A tryptophan on one strand of the target, a PqqD family protein from Actinomycetes, lay within a binding site where a short run of strand residues met leucine-rich helices. An antibody Fv directed at this site was altered in successive rounds, each variant being built on the running best and compared with it. All structures and changes in binding described here were predicted, not measured.

Target sequence: MTMPYKLGQQFKFTQTEGGGVLLDLTKGEYWQLNELGALLVDRLSGGGLPRDVVEELAAAYPDSADRVDGDVRRLLDQLMGIGAIDHE

Starting design: VH: EVQLVQSGAEVKKPGDSLKISCKGSGYTFTDYAVGWVRQKPGKGLEWMGIIGPVGSMTRYSPSSLGQVSISVDKSISTAYLQWSSLKASDTAMYYCARYGSDERSFLIEYYIDYWGQGTLVTVSS VL: QSVLTQPPSVSAAPGQKVTISCSGSNSIIASNYVSWYQQLPETAPKLLIYEDNKRPSGIPDRFSGSKSGTSATLGITGLQTGDEADYYCGTWDISRNRLVFGTGTKVTVL

Computed backbone of the complex, before any changes:
């Protein structure tokens, strides 16, 4: 949570009206993100730390603050598992 | 109030073509992914495939890819499962499935929130 | 090989508790939400649990879901004869974009 990530070279992130899309240009496979998932990917692509995004979301959604850290960690695991992000 | 009503039971021979249907009602059909699950006699549930909302991409299980076709007709809120040439091993109960997802999930993850009543397909000579 | 393994059967007397495990590889259960489905004899399945532990409207709270590591568990307390059914776990495998079902568990009420 305290290390920067970068988008895999074969992936393209595109924002959409309701969130975003990650496209694996090599396989032609894609995954849909909601608005908050798109926010996370955008922040990470800009060099932002996951901890800072967790803090931002917890402040914006105080009733859900205690689950935001877990939700972000789960998303990071999913994105690493498909190869969309890696540590840098 | 959400209902998925499937076409009636079918008795077919190997080599026959077949198209079974699933009509959705009580919701906005194009807002939800829909797909098919089969259950061979005495066996468990086997996922066959999904077609996403708004004319979106179709995904098949490895065993279904190239064997069946999933499609929708949005104008009549109906999904289809179609074979060009049935085999005896296609004998099964076929369930239509509507997919839910948590709109707050960062990546979309599907689960089946409503099931059709099933269509029994029997393929024998 | 995306396989979710469940015990073939469990049984208990009315009023007792049963648990049903659902096990997969480290990535499939750990990284993805788990859902549970009930199939009463000769009927279509229905959703019991989604997103690991949430109940849809109309499902009594004696049905519960939990997850630890690579294993998910469905719990049924206050077992009733009407709970005699087959139970399946399921997960949307995000890495492969497909739904995977467990092998199924028959619950018998003694």
């Amino acid at each position: 949570m305290t290390m920067p990530y970068k988008l895999g070279q074969q992936f393209k992130f595109t924002q959409t009206e309701g969130g975003g899309v990650l496209l694996d240009l090599t396989k032609g496979e894609y995954w849909q993100l909601n608005e908050l998932g798109a926010l996370l990917v955008d922040r990470l692509s800009g060099g932002g730390l996951p901890r800072d995004v967790v803090e931002e979301l917890a402040a914006a959604y105080p009733d859900s603050a205690d689950r935001v850290d877990g939700d972000v960690r789960r998303l990071l695991d999913q994105l690493m598992g498909i190869g969309a992000i890696d540590h840098e | 109030e959400v209902q998925l009503v499937q076409s009636g039971a079918e008795v077919k021979k190997p080599g026959d073509s077949l198209k079974i249907s699933c009509k959705g009602s009580g919701y906005t059909f194009t807002d939800y992914a829909v797909g098919w699950v089969r259950q061979k006699p005495g066996k468990g549930l086997e996922w066959m495939g999904i077609i996403g909302p708004v004319g979106s991409m179709t995904r098949y299980s490895p065993s279904s890819l190239g064997q069946v076709s999933i499609s929708v007709d949005k104008s009549i809120s109906t999904a289809y499962l179609q074979w060009s040439s049935l085999k005896a091993s296609d004998t099964a109960m076929y369930y239509c499935a509507r997919y839910g997802s948590d709109e707050r999930s960062f990546l979309i993850e599907y689960y089946i929130d409503y099931w059709g009543q099933g269509t029994l397909v029997t393929v024998s000579s | 090989q995306s396989v979710l393994t469940q015990p073939p059967s469990v049984s208990a007397a009315p009023g007792q508790k049963v648990t049903i495990s659902c096990s997969g590889s480290n990535s499939i259960i750990a990284s993805n939400y788990v859902s549970w489905y009930q199939q009463l004899p000769e009927t279509a399945p229905k959703l019991l649990i989604y997103e690991d532990n949430k109940r849809p409207s109309g499902i009594p709270d004696r049905f519960s879901g939990s997850k630890s590591g690579t294993s998910a568990t469905l719990g049924i307390t206050g077992l009733q004869t009407g709970d005699e059914a087959d139970y399946y776990c399921g997960t949307w495998d995000i890495s492969r974009n497909r739904l995977v079902f467990g092998t199924g568990t028959k619950v018998t009420v003694l």

Numbering is sequential along each chain. Binder residues are labelled heavy or light, and residues with neither label belong to the target. In the starting model, CDR-H3 formed backbone hydrogen bonds with target Q32 and N34 and set heavy F106 and heavy L107 against the helices. CDR-H2 and CDR-L3 met the strand around E29, Y30 and W31, while CDR-L1 lay beside R74 and Q78.

In round 1, variant heavy F106I/light N32H was predicted to be strongly affinity-lowering. Heavy F106 had filled a pocket lined by L36, G37, D71, V72 and L75, whereas light N32 had only grazed R74 and Q78. The variant could not be placed reliably on the target. Isoleucine may have filled the pocket less well than a ring, but the two replacements could not be separated, and neither was kept.

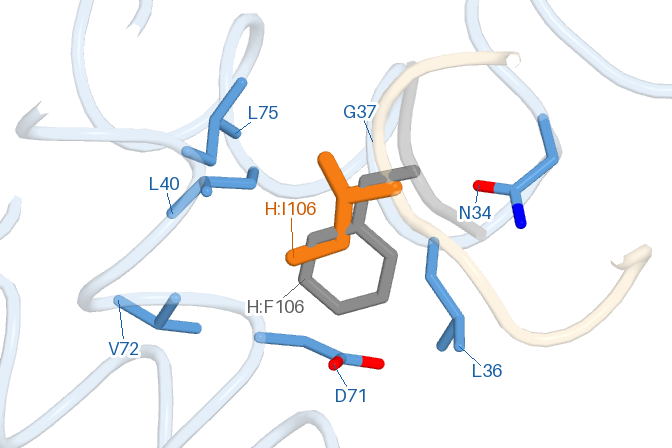
Heavy F106I, with the old side chain in gray, the new one in orange, and target residues including L36, G37, V72 and L75 in blue. Here and below, any dashes link polar atoms that lie close in one sampled model; a bond that most other predictions lack is treated as absent in the text.

Following heavy S105W in round 2, the binder was expected to bind less tightly. The backbone hydrogen bond from this CDR-H3 position to N34 survived, and the tryptophan added contacts with L36, G37, Y61, S64, R67 and V68. However, heavy R104 came near the like-charged R74, heavy E103 lost its bond to N34, and light Y33 no longer rested on R74. These shifts probably cost more than the added surface returned, and the serine stayed.

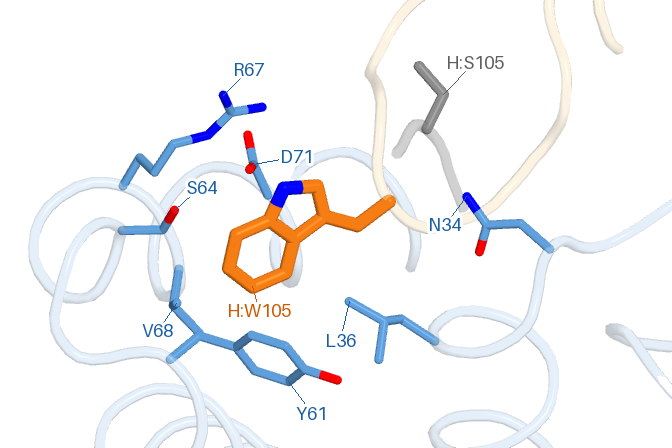
Heavy S105W beside target N34, L36, Y61, R67 and V68.

With heavy I108V in round 3, the running best remained the better predicted binder. Like isoleucine, valine lay against Q32 and paired with its backbone. Elsewhere, heavy S105 gained a bond to R74 and heavy L107 reached L79, but heavy F106 lost V72 and light N97 lost its packing against E29. The longer side chain may have helped to seat CDR-H3.

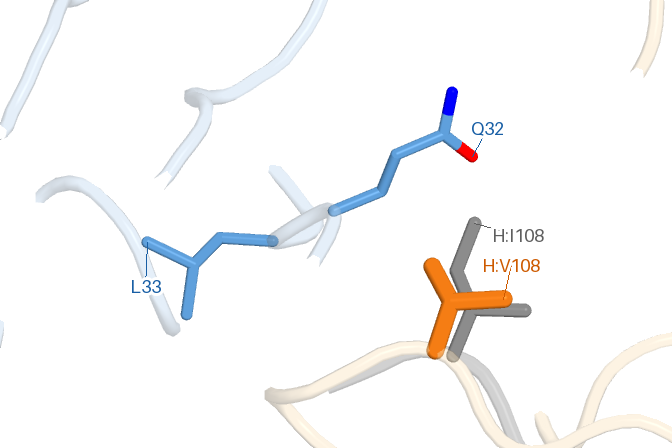
Heavy I108V with target Q32 and L33.

Introduced in round 4, heavy L107F/light S31G gave a computed affinity that was compromised, and the pair was dropped. Heavy L107 had touched L33, L75 and Q78, and phenylalanine extended this to L22, W31 and L79. Light G31 kept the backbone bonds to R74 and Q78, while heavy E103 lost its bond to N34. Crowding by the ring or added flexibility from the glycine could each have offset the wider contact.

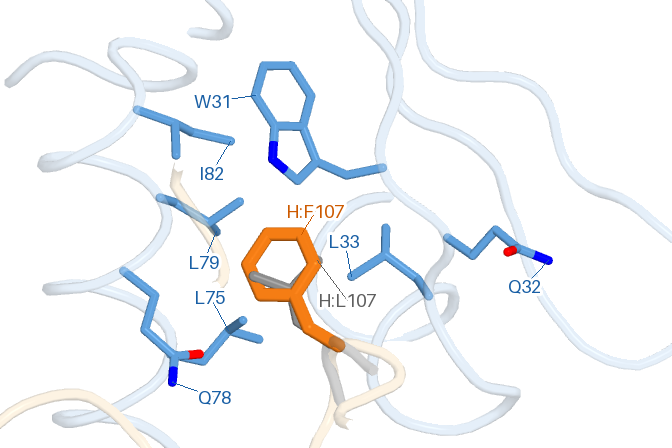
Heavy L107F among target W31, L33, L75, Q78 and L79.

For heavy R59M in round 5, the predicted verdict was severely detrimental. The CDR-H2 arginine had formed a salt bridge with E29 and a hydrogen bond to the backbone of Y30. Methionine can supply neither, which likely explains why no dependable complex emerged. The arginine was retained.

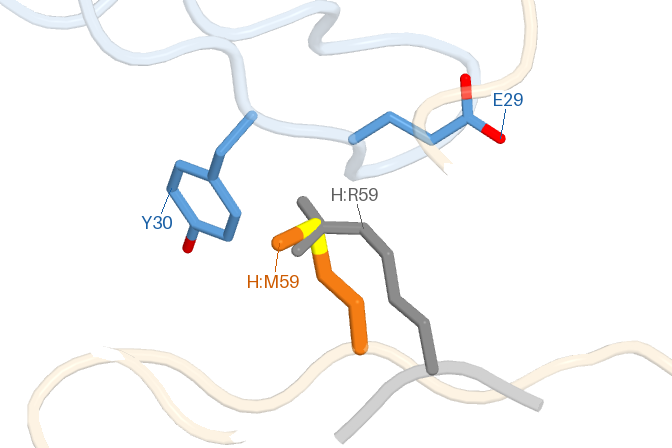
Heavy R59M facing target E29 and Y30.

In round 6, variant heavy V54A/F106Y was predicted to be affinity-enhancing and became the running best. Heavy position 54, in CDR-H2, made no persistent target contact before or after. Heavy Y106 kept the contacts of the phenylalanine and also reached L57. Fuller occupation of the pocket was a plausible cause, although an indirect contribution from the alanine could not be excluded.

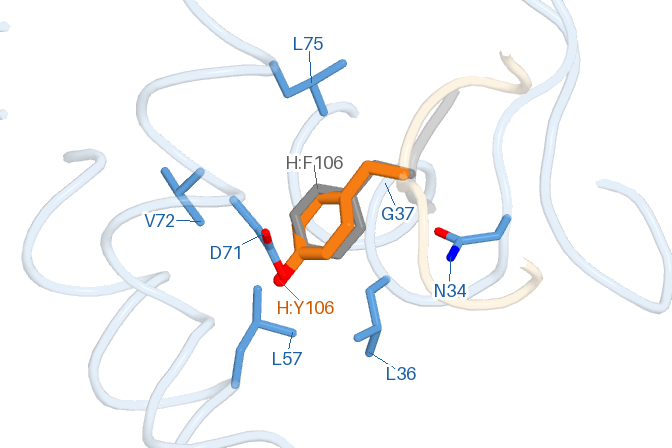
Heavy F106Y with target L36, G37, L57, D71, V72 and L75.

Following heavy L107R in round 7, the binder was expected to bind far less tightly, so the leucine stayed. It had been resting on W31, L33 and L75, and the arginine variant found no convincing binding mode. This nonpolar patch presumably offered nothing to compensate for burying a charge.

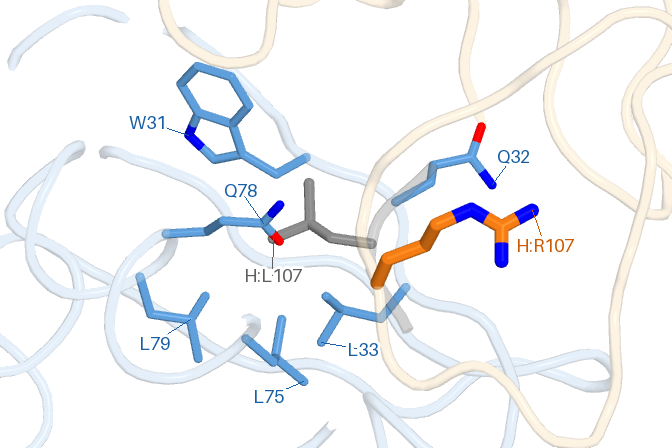
Heavy L107R near target W31, L33, L75 and Q78.

With light S31N in round 8, the running best was outperformed in predicted binding, and the replacement was carried forward. Serine and asparagine at this CDR-L1 position both made a backbone hydrogen bond to Q78, so the contacts did not explain the gain.

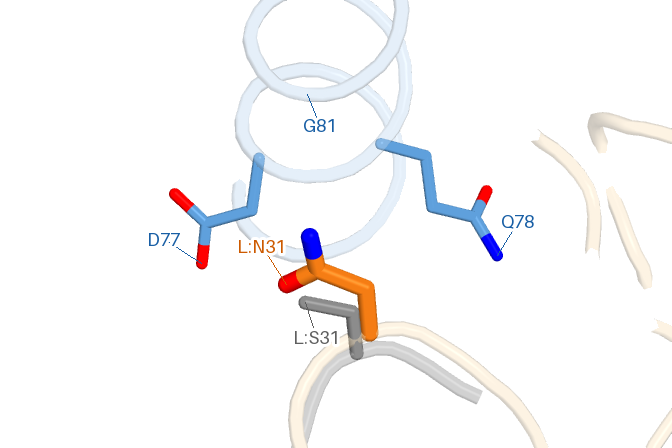
Light S31N beside target D77, Q78 and G81.

Introduced in round 9, heavy Y106Q/L107S gave a modelled affinity that was badly compromised. The tyrosine and leucine had together covered a nonpolar surface including W31, L33, L36, V72 and L75. With polar side chains at both positions, the bound arrangement became uncertain, probably because much of that hydrophobic burial was lost. The pair was discarded.

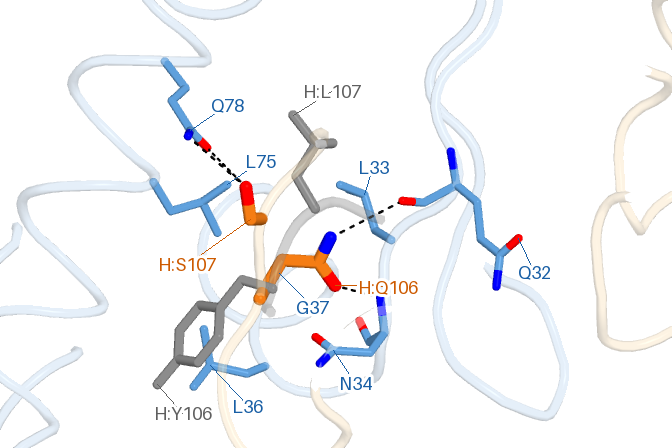
Heavy Y106Q/L107S with target L33, N34, L36, L75 and Q78.

For heavy R59Y/Y106T in round 10, the computed verdict was strongly detrimental, and the running best stood. No trustworthy placement was obtained. Tyrosine could not reproduce the salt bridge from heavy R59 to E29, and threonine was probably too short to span the pocket toward L57. Either change might have been enough.

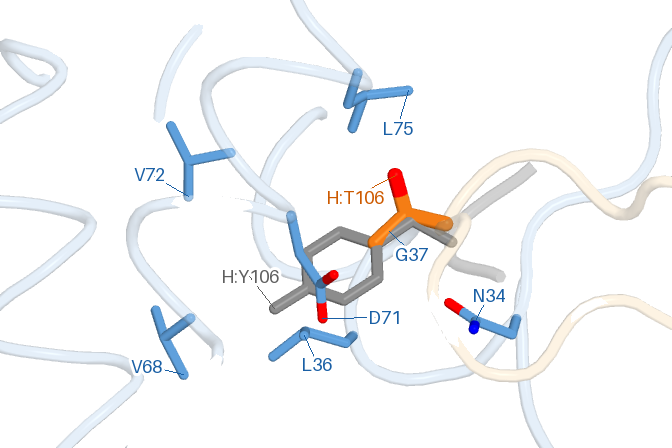
Heavy Y106T among target N34, L36, D71, V72 and L75.

In round 11, variant heavy R59S/Y106F was predicted to be sharply affinity-lowering and was set aside. Heavy F106 matched all the contacts of the tyrosine here, including L57, so that contact did not require the hydroxyl. Heavy S59 no longer engaged E29 or Y30, and hydrogen bonds from light N97 to E29 and from heavy E103 to N34 also disappeared. Together with round 5, this suggested that removing the arginine was the main cost.

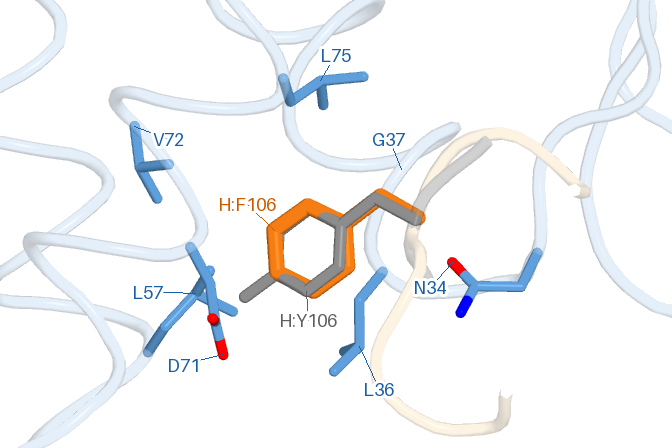
Heavy Y106F with target L36, G37, L57, V72 and L75.

Following heavy Y106V/light Y33Q in round 12, much weaker binding was expected. The pair removed one ring from the helical pocket and another, in CDR-L1, that had lain against R74. The model did not settle on a complex, and neither replacement was kept. Their shares were unresolved, but the result again fitted a preference for an aromatic residue at heavy position 106.

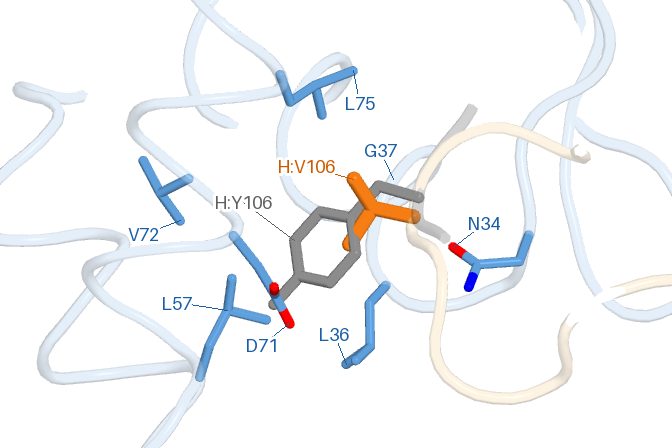
Heavy Y106V near target L36, L57, D71, V72 and L75.

With light I94V in round 13, the running best was roughly matched as a predicted binder. This CDR-L3 residue kept its backbone hydrogen bond to W31, an interaction that need not depend on side-chain length. Valine added a contact with I82 without evident benefit, and the running best was left unchanged.

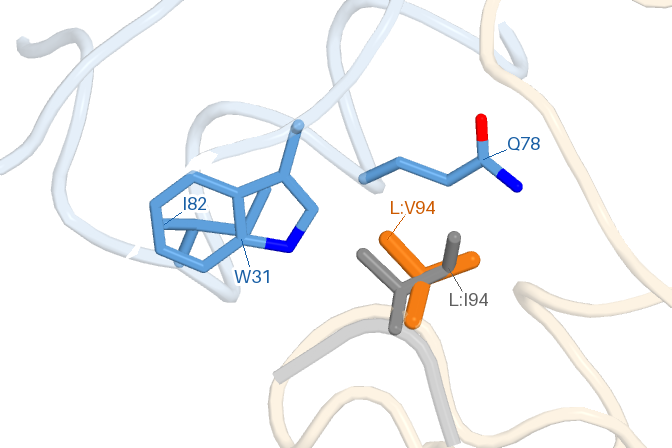
Light I94V beside target W31, Q78 and I82.

Introduced in round 14, heavy L107R/I108L gave a predicted affinity that was greatly reduced, and the pair was rejected. The original residues had contacted W31, L33, L75 and Q78 and paired with the backbone of Q32, whereas the variant had no well-defined position on the target. The arginine alone had done similar damage in round 7, so little could be learned about heavy I108L.

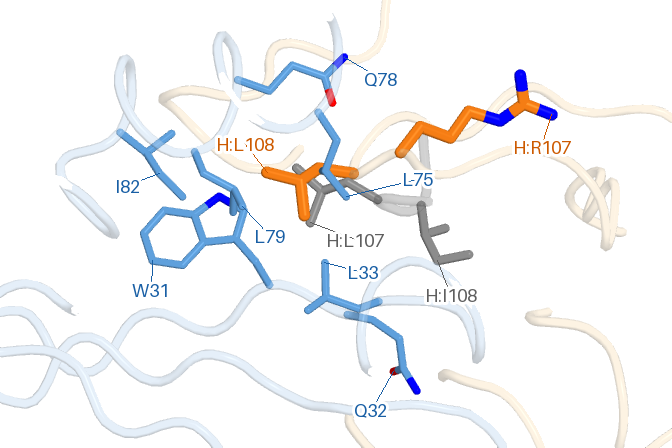
Heavy L107R/I108L with target W31, Q32, L33, L75 and Q78.

For heavy L107Y in round 15, the modelled verdict was highly detrimental, and the leucine remained. Its fit against W31, L33, L75 and Q78 gave way to an unreliable model. A bulky ring tipped with a polar hydroxyl probably suited this patch poorly, in keeping with the milder loss for the phenylalanine-containing pair in round 4.

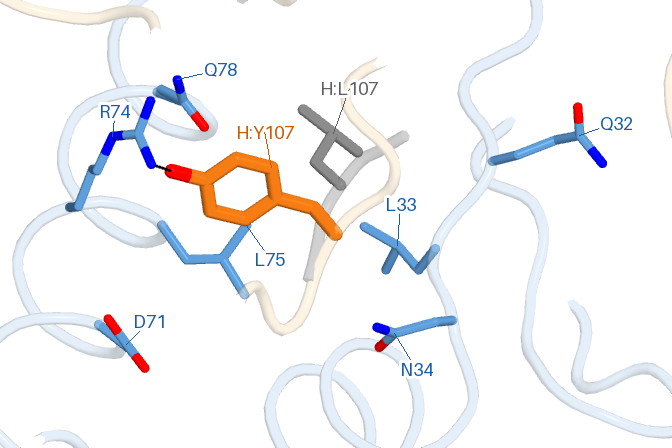
Heavy L107Y near target L33, D71, R74, L75 and Q78.

In round 16, variant heavy L107I/light I94V was predicted to be affinity-enhancing, and both replacements were adopted. Heavy I107 held on to W31, L33 and L75 but gave up Q78. Light V94 kept its bond to W31 and lay against Q78 and I82, and light S95 also reached I82. Because the valine alone had been about neutral, the gain seemed to come from the isoleucine or from the way the two side chains shared this surface.

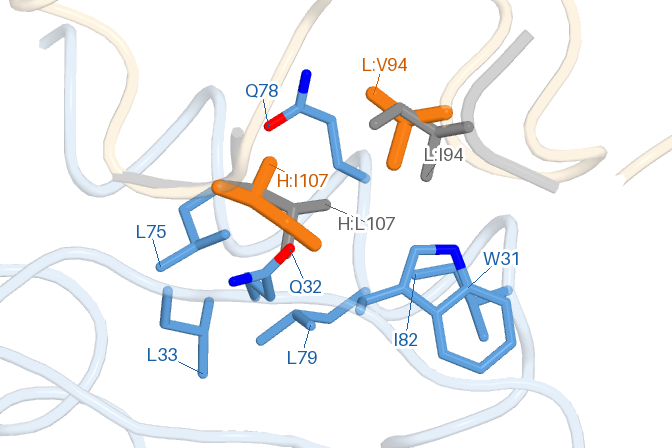
Heavy L107I/light I94V among target W31, L33, L75, Q78 and I82.

Following light N32W in round 17, the binder was expected to hold the target far less tightly, and the replacement was not kept. The asparagine had made only glancing contact with R74 and Q78, yet no credible complex formed with tryptophan. The large ring may have crowded the helix or distorted CDR-L1, though the contacts did not establish a cause.

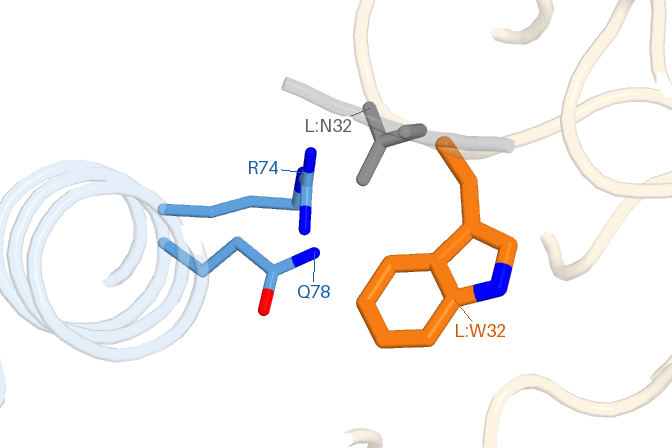
Light N32W beside target R74 and Q78.

The best design overall came from round 16 and carried heavy V54A/F106Y/L107I and light S31N/I94V. It was predicted to bind far better than the starting design. In its confidently modelled interface, light N31 also touched D77, while heavy R104 sat near the like-charged R67.

Final design: VH: EVQLVQSGAEVKKPGDSLKISCKGSGYTFTDYAVGWVRQKPGKGLEWMGIIGPAGSMTRYSPSSLGQVSISVDKSISTAYLQWSSLKASDTAMYYCARYGSDERSYIIEYYIDYWGQGTLVTVSS VL: QSVLTQPPSVSAAPGQKVTISCSGSNSIIANNYVSWYQQLPETAPKLLIYEDNKRPSGIPDRFSGSKSGTSATLGITGLQTGDEADYYCGTWDVSRNRLVFGTGTKVTVL

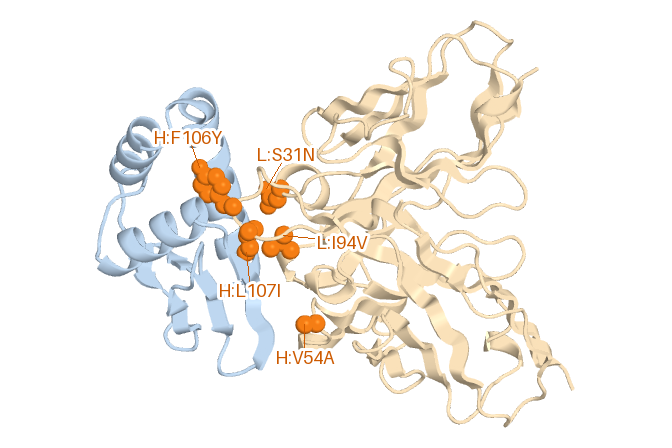
The whole final complex, with the target in pale blue, the binder in pale orange, and side chains that differ from the start as orange spheres.

Taken together, the predictions favored three anchors. These were an arginine at heavy 59 for target E29 and the Y30 backbone, an aromatic ring at heavy 106 for the pocket around L36, V72 and L75, and a branched aliphatic residue at heavy 107 for W31, L33 and L75. The best design used tyrosine and isoleucine at the latter two. Around them, isoleucine was preferred to valine at heavy 108 and asparagine to serine at light 31, while valine at light 94 suited the design alongside heavy I107. The backbone pairing with Q32 and N34 persisted, as did the salt bridge from heavy E109 to R74, though that residue was never varied.

The predictions disfavored losing the arginine at heavy 59 and placing charged, polar or aromatic side chains at heavy 107. Nonaromatic residues at heavy 106 also fared poorly, although they were only tried alongside other replacements. Tryptophan was unfavorable at both heavy 105 and light 32, and extra contacts did not improve predicted binding when established ones were displaced.